# A minibinder against a Tymovirales capsid protein

The target, a capsid protein from Tymovirales: MEDSQPIKVRQPSISAPGTHLSPNPGQQSPSMVVPFQVSVSDLGVSEVSAQITLSSDPTLAQLTSIYRMASIVECEAVLFPNSTSSKNPVHCDLIWVPSNSSASPKTILQTYGGNRFTVGGPITSNQIISFPLRLDSVNPIIKDSVLYLDSPRLLAFSPAPPETQSIPSASLLIRGKLRLSSILVQPLLTSS

The starting design, a 92-residue minibinder: GEYYLAEEDFNLYNLNSFLAKSFKGYREILEKGETEIKFSDRAKVYAEVIEEDGKKYYAGETRFKMKGSDEWETSYAFLTEEDFEETVKIFQ

Predicted starting complex, target first:
Amino acid sequence: MEDSQPIKVRQPSISAPGTHLSPNPGQQSPSMVVPFQVSVSDLGVSEVSAQITLSSDPTLAQLTSIYRMASIVECEAVLFPNSTSSKNPVHCDLIWVPSNSSASPKTILQTYGGNRFTVGGPITSNQIISFPLRLDSVNPIIKDSVLYLDSPRLLAFSPAPPETQSIPSASLLIRGKLRLSSILVQPLLTSS
Amino acid sequence: GEYYLAEEDFNLYNLNSFLAKSFKGYREILEKGETEIKFSDRAKVYAEVIEEDGKKYYAGETRFKMKGSDEWETSYAFLTEEDFEETVKIFQ
């Protein structure tokens, strides 16, 4: 049912980025683009072997649970040095793979596209390292009415430091932006 | 309350709080005719109604800075009236 009252609208800002419409809005589902950040692991204390599949990550699931569709607009793994990183650099191997890949954290450097990074040290001690997900080479859809089994997955491996340490030198996180669309109307739970 | 987006260097933000603050601000702008609402020096929101082909859409924009950064990031929404109202209900 159409609302018969016109909405009183202040003069719109021409520079507002979210006010640009597609030339064919009736052909585009309404959506929103929101930031996210997922903490994966601290590095530099013990060996780290991690796999994070974006379609099944609990933190992202909180955000996507009320939408039918979610896709990656941009995404990167980030190695973030902490205040002690100058003294204790850490190695971290990273790769983005589809979630149906047979690759594992231990095989990152044997897999095409795997990279080794060093975070910290006296010369580059505070340099943040970004490892972006290439959207042209992956399925960016992480939730849809059709189940996709090739969601992006970060594999990470960081060897234990040669000397025992109690304070991490760095953190590994994933950050980016999601497009969310088609809100699921939560059914009212009946008391039966 | 405090805006979660700038609180942590390494931890996840509370994204439900981000959406709740954003949509509360969008609704206030649209209801009261404000031009923008500034939550802090690190976060502000903007909203307007866009009418195209006889349909009303609600556009919202949240500009924010991540903790430890002076770069502005943008989150935006472009929603039908129905989806906007449902989103507001969910994140009250």
């Amino acid at each position: 049912m159409e609302d018969s009252q016109p909405i009183k609208v202040r003069q719109p800002s021409i520079s507002a980025p979210g006010t640009h419409l597609s030339p064919n809005p009736g052909q585009q589902s309404p959506s929103m683009v929101v930031p996210f950040q997922v903490s994966v692991s601290d590095l530099g204390v013990s060996e780290v072997s991690a796999q994070i599949t974006l379609s099944s990550d609990p933190t992202l699931a909180q955000l996507t649970s009320i939408y039918r569709m979610a896709s990656i607009v941009e995404c990167e793994a980030v190695l973030f040095p902490n205040s002690t990183s100058s003294k204790n650099p850490v190695h971290c191997d990273l790769i983005w793979v589809p979630s149906n890949s047979s690759a594992s954290p231990k095989t990152i450097l044997q897999t095409y596209g795997g990279n080794r990074f060093t975070v910290g040290g006296p010369i580059t001690s505070n340099q943040i390292i970004s490892f972006p997900l290439r959207l042209d080479s992956v399925n960016p859809i992480i939730k849809d009415s059709v189940l996709y089994l090739d969601s992006p997955r970060l594999l990470a491996f960081s060897p234990a430091p040669p000397e025992t340490q109690s304070i991490p030198s760095a953190s590994l996180l994933i950050r980016g932006k999601l497009r969310l669309s088609s809100i699921l109307v939560q059914p009212l739970l009946t008391s039966s | 309350g405090e805006y979660y987006l700038a609180e942590e260097d390494f931890n996840l933000y509370n994204l439900n709080s981000f959406l709740a603050k954003s949509f509360k601000g969008y609704r206030e702008i649209l209801e009261k005719g404000e031009t923008e609402i500034k939550f802090s020096d690190r976060a502000k929101v903007y909203a307007e109604v866009i009418e195209e082909d006889g349909k009303k859409y609600y556009a919202g924009e949240t500009r924010f800075k991540m903790k430890g950064s002076d770069e502005w990031e943008t989150s935006y929404a472009f929603l039908t009236e129905e989806d906007f109202e449902e989103t507001v209900k969910i994140f009250q």

The site centres on a target strand running from Ser31 to Gln37, with a hydrophobic middle of Met32, Val33, Val34, Pro35 and Phe36. Nearby, a target helix presents Gln62, Leu63 and Ile66. The binder pairs its fourth strand with the target strand through backbone hydrogen bonds, while its two helices meet the adjoining side chains.

All structures and effects on binding described here are computed estimates, and none has been tested by experiment. Each mutant is compared with the working design, the best sequence up to that point.

## The first helix and the binder's sheet

The first mutant combines N16Y, in the binder's first helix, with E34W, in a loop. Neither original residue has a steady contact with the target. Predicted binding is far weaker, and the mutant has no reliable modelled position on the target. The original contacts do not explain this, and neither mutation can be singled out.

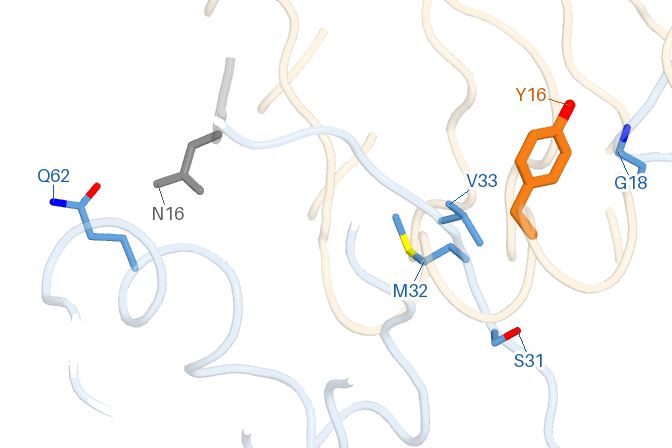
N16Y is overlaid on the earlier design's pose, with the old side chain gray, the new one orange, and target residues, including Met32, Val33 and Gln62, blue. The close-ups each come from a single predicted structure, whose polar contacts are dashed; only those that persist from model to model count as bonds in the text.

L15V shortens a leucine of the first helix that lies against target Pro35, Phe36 and Leu63. This mutant is predicted to bind more weakly. The binder shifts, and the valine reaches only Leu63, which suggests that it is too short to span the target's strand and helix.

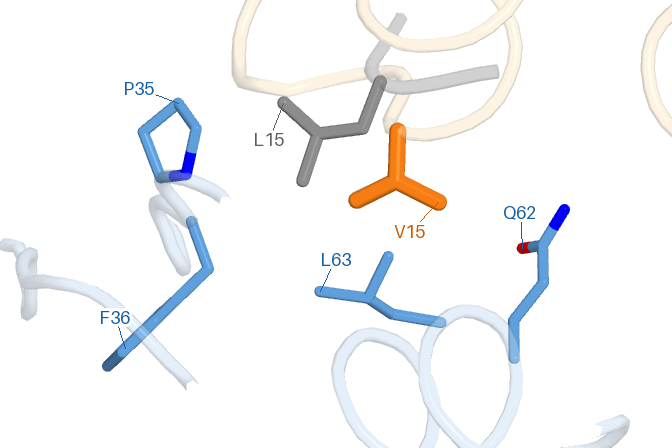
L15V is shown with target Pro35, Phe36, Gln62 and Leu63.

F64K replaces a ring in the binder's third strand that rests on target Pro35, and comes with E81D, at a second-helix position without steady contact. The pair is computed to be strongly unfavorable, leaving the binding mode uncertain. Exchanging a hydrophobic partner of the proline for a charged one is the likelier cause, though it is not tested alone.

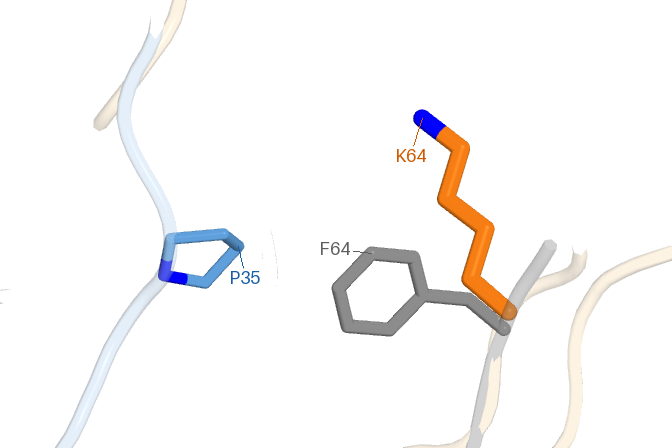
F64K is overlaid on the earlier design's pose beside target Pro35.

R63K and F78V both alter the binder's sheet. Its Arg63 has no lasting target contact, whereas its Phe78 makes a backbone hydrogen bond with target Ser31. The mutant is expected to be a much weaker binder, and no dependable complex emerges. Valine can make the same backbone bond, so the missing ring may matter, although R63K could contribute.

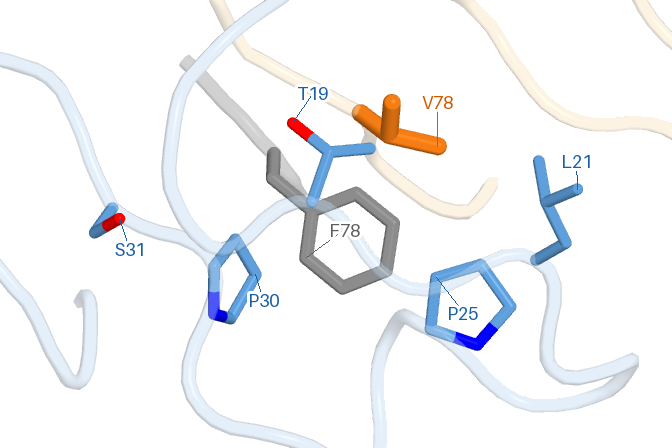
F78V is shown with target Leu21, Pro25, Pro30 and Ser31.

N16F puts phenylalanine in place of the first-helix asparagine, which makes no steady target contact. The mutant is predicted to bind more tightly and becomes the working design. The ring lies against target Gln62, Leu63 and Ile66, probably burying hydrophobic surface on that helix. As the binder shifts, its Tyr4 gains contacts with target Gln37 and Leu173 and its Leu19 with Met32, while its Glu52 leaves Pro25. The contrast with the earlier tyrosine mutant could reflect either the cost of burying a hydroxyl or the accompanying E34W.

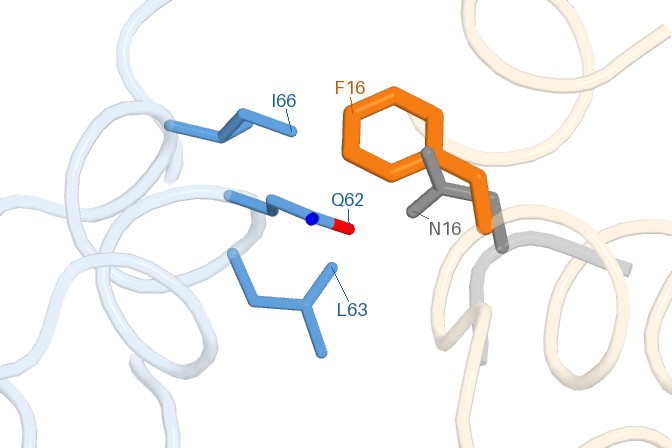
N16F is shown with target Gln62, Leu63 and Ile66.

## Along the target strand

S75Y changes a fourth-strand serine that hydrogen-bonds to the backbone of target Val33 and touches Pro35. Predicted binding is much weaker, with no well-defined placement for the binder. A large ring probably cannot fit so close to the paired backbones.

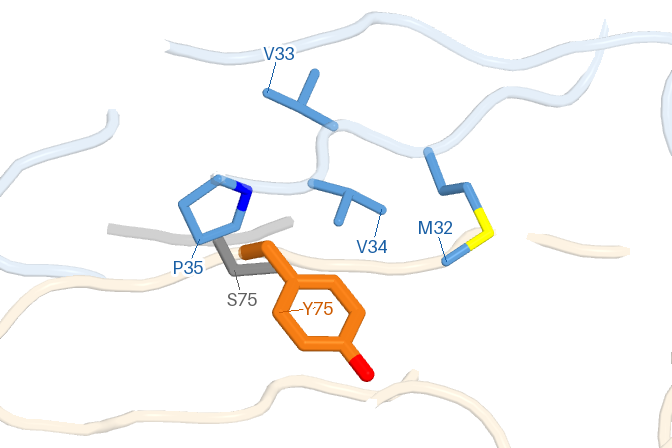
S75Y is shown with target Met32, Val33, Val34 and Pro35.

Farther along the same binder strand, T80S removes a methyl group from a threonine resting on target Pro30. Predicted binding is about the same, and the working design keeps threonine. The serine only grazes Pro30, and a shift takes binder Tyr3 away from target Phe80, so these contacts seem to contribute little.

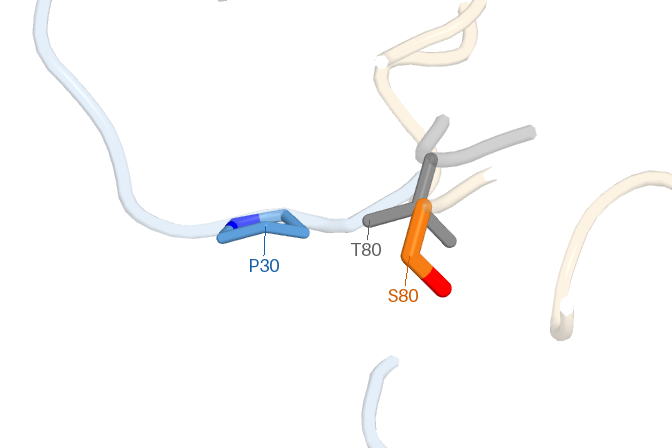
T80S is shown beside target Pro30.

L19E and S75D introduce two carboxylates. Binder Leu19 sits against target Met32, Val34 and Leu63, and binder Ser75 meets the Val33 backbone and Pro35. This mutant is predicted to bind far worse and cannot be placed with confidence. Either charge would plausibly lose its surrounding water without gaining a positive partner.

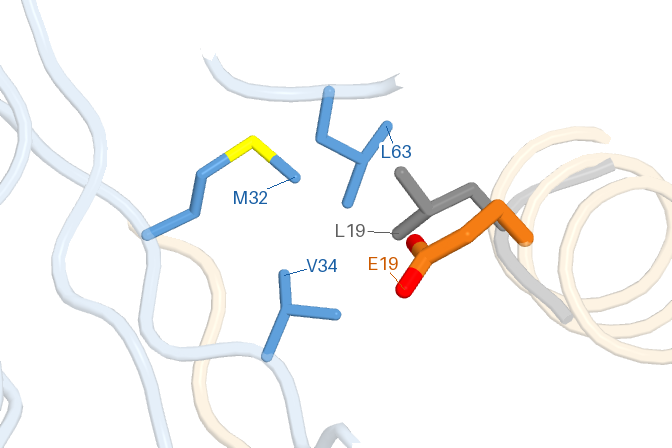
L19E is overlaid on the earlier design's pose among target Met32, Val34 and Leu63.

L5E and L30N make two binder leucines polar. Leu5, in a loop, only brushes target Gln37, and Leu30, in the first helix, has no steady target contact. The combination is computed to be highly unfavorable, and the geometry of the complex is unresolved. Such sparse contacts offer no explanation, though the leucines may support the binder's own fold.

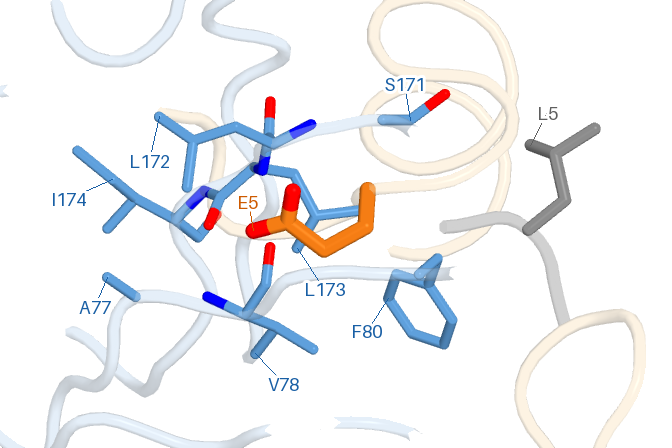
L5E is overlaid on the earlier design's pose near target Val78, Phe80 and Leu173.

F78Y adds a hydroxyl to binder Phe78, which in the working design touches target Pro25 and pairs with the Ser31 backbone. Predicted binding is essentially unchanged, so phenylalanine stays. Tyrosine preserves both interactions despite a shift of the binder. Taken with the valine mutant, this suggests that the position suits an aromatic ring, with or without a hydroxyl.

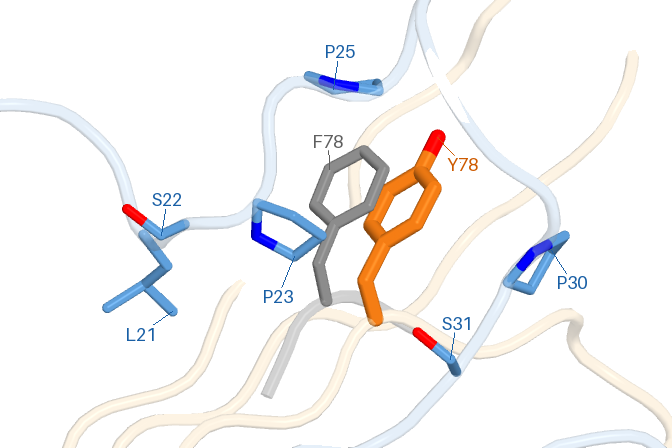
F78Y is shown with target Leu21, Pro25, Pro30 and Ser31.

L5Q and L12Q replace two loop leucines of the binder. Leu5 skims target Gln37, while Leu12 lies against both Pro35 and Gln37. A far weaker binder is expected, with no trustworthy bound arrangement. Loss of hydrophobic cover over Pro35 is one possible reason, but Leu5 is also replaced in the L5E mutant and may matter in both.

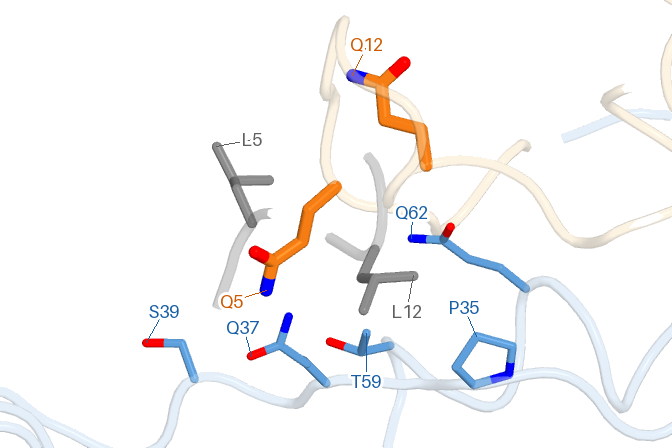
L12Q and L5Q are overlaid on the earlier design's pose near target Pro35, Gln37 and Thr59.

F18V and I90S reduce a side chain in each binder helix. Phe18 contacts target Pro35, and Ile90 contacts target Ile66 and Ile183. The mutant is predicted to bind much more weakly, and its contacts cannot be assigned reliably. Both mutations remove nonpolar bulk, so either or both may leave gaps at the interface.

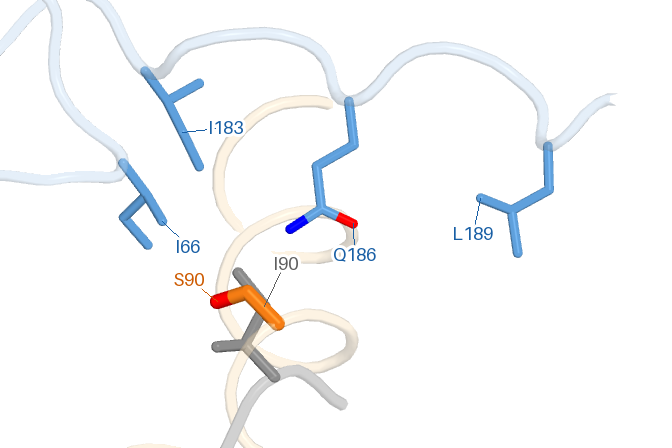
I90S is shown with target Ile66, Ile183, Gln186 and Leu189.

## The strand pairing and its flanks

Y76E alters a binder residue that meets target Val33 through both side-chain packing and a backbone hydrogen bond. It comes with E86D, which shortens a second-helix glutamate lying against target Ile183 and Val185. Predicted binding is stronger, and both mutations enter the working design.

Binder Glu76 keeps the backbone bond but gives up the packing, and Asp86 has only a glancing contact with target Ile183. The binder also shifts, separating its Leu15, Leu19 and Tyr57 from target Phe36, Leu63 and Pro30, respectively. These losses do not account for the gain, which cannot be credited to either mutation alone.

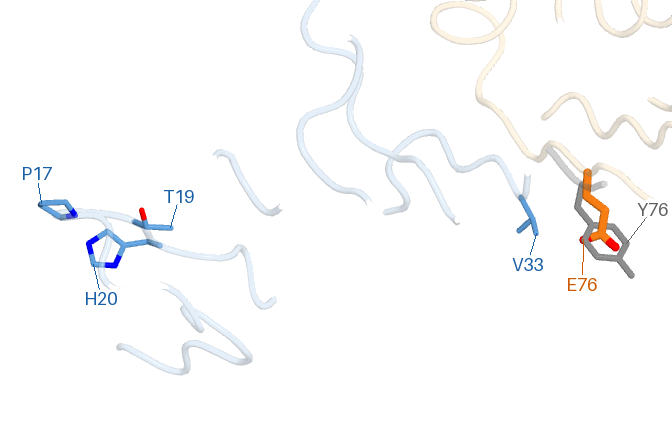
Y76E is shown with target Pro17, Thr19, His20 and Val33.

In the next mutant, F23I changes a first-helix residue resting on target Met32, and A77D a fourth-strand alanine in light contact with target Ser31 and Met32. It is predicted to bind much worse. Both new side chains touch Met32, and the aspartate hydrogen-bonds to the Val33 backbone. However, the binder moves, so that its Leu79 loses target Ser31 and its Phe91 loses Leu63 and Ile66. Burying a charge may cost more than the new bond returns, and removing the ring may add to the penalty.

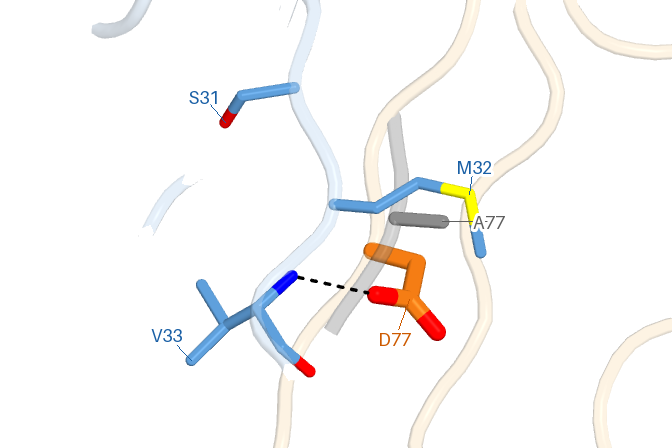
A77D is shown with target Ser31, Met32 and Val33, with the old binder overlaid on the new pose.

L15W enlarges binder Leu15, which now lies against target Thr59. The mutation is computed to be unfavorable. Tryptophan hydrogen-bonds to the backbone of target Pro35 and contacts Phe36 and Leu63, but the binder shifts and its Phe91 loses Leu63. Since valine is also disfavored, leucine appears to offer a size and shape that fit here without disturbing neighbouring contacts.

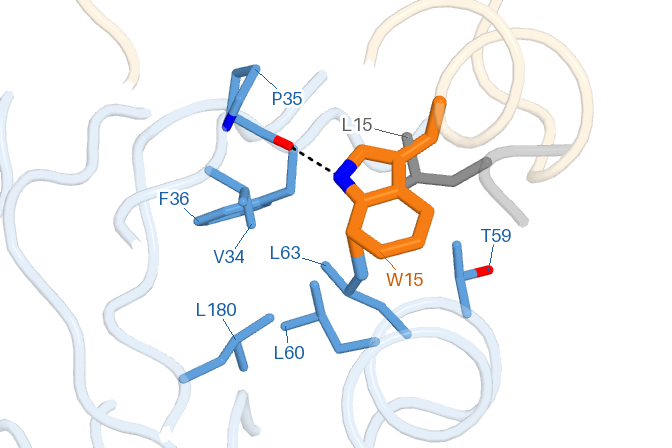
L15W is shown with target Pro35, Phe36, Thr59 and Leu63.

Y13N changes a binder loop tyrosine with no steady target contact, and T74D a fourth-strand threonine whose backbone hydrogen-bonds to target Lys177. The mutant is expected to be a stronger binder, and both mutations are kept. Binder Asn13 hydrogen-bonds to target Gln37, while Asp74 retains the backbone bond and adds a salt bridge to Lys177. With the accompanying shift, binder Phe16 reaches target Thr59 and binder Leu79 reaches Met32, although Ser75 loses its bond to the target backbone. Either new polar pairing could underlie the improvement.

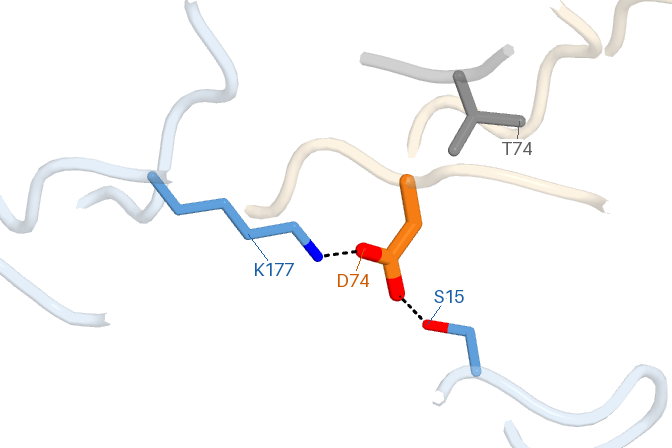
T74D is shown with target Ser15 and Lys177.

## The whole interface

The best design of the series carries Y13N, N16F, T74D, Y76E and E86D, and is predicted to bind far more tightly than the starting design, with a confidently modelled interface.

Its sequence is: GEYYLAEEDFNLNNLFSFLAKSFKGYREILEKGETEIKFSDRAKVYAEVIEEDGKKYYAGETRFKMKGSDEWEDSEAFLTEEDFEDTVKIFQ

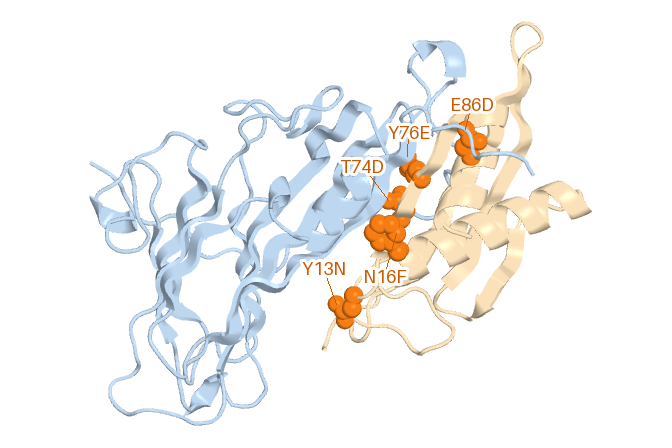
The final complex shows the target in pale blue and the binder in pale orange, with side chains that differ from the start as orange spheres.

The predictions favor a binder that pairs a strand with the backbone of target Ser31 and Val33 and surrounds that pairing with hydrophobic side chains. Binder Leu12, Phe18 and Phe64 cover target Pro35, binder Leu15 and Leu19 meet Val34, and binder Phe23 meets Met32. Against the target helix, the clearest preference is for phenylalanine at binder position 16, with Ile90 and Phe91 covering the same helix. Position 15 favors leucine over valine or tryptophan, and position 78 accepts either phenylalanine or tyrosine.

Polar binder residues appear to suit places where the target offers a partner, as with Asn13 beside target Gln37 and Asp74 beside target Lys177. Glu76 and Asp86 are also favored, though each of these pairs is assessed only as a unit. Position 75 seems to need a small side chain more than it needs the serine's hydrogen bond.

The predictions argue against bulk at binder position 75. Less directly, since the evidence comes from double mutants, they also argue against charges at positions 19, 64, 75 and 77, smaller side chains at 18 and 90, and polar replacements for the leucines at 5, 12 and 30.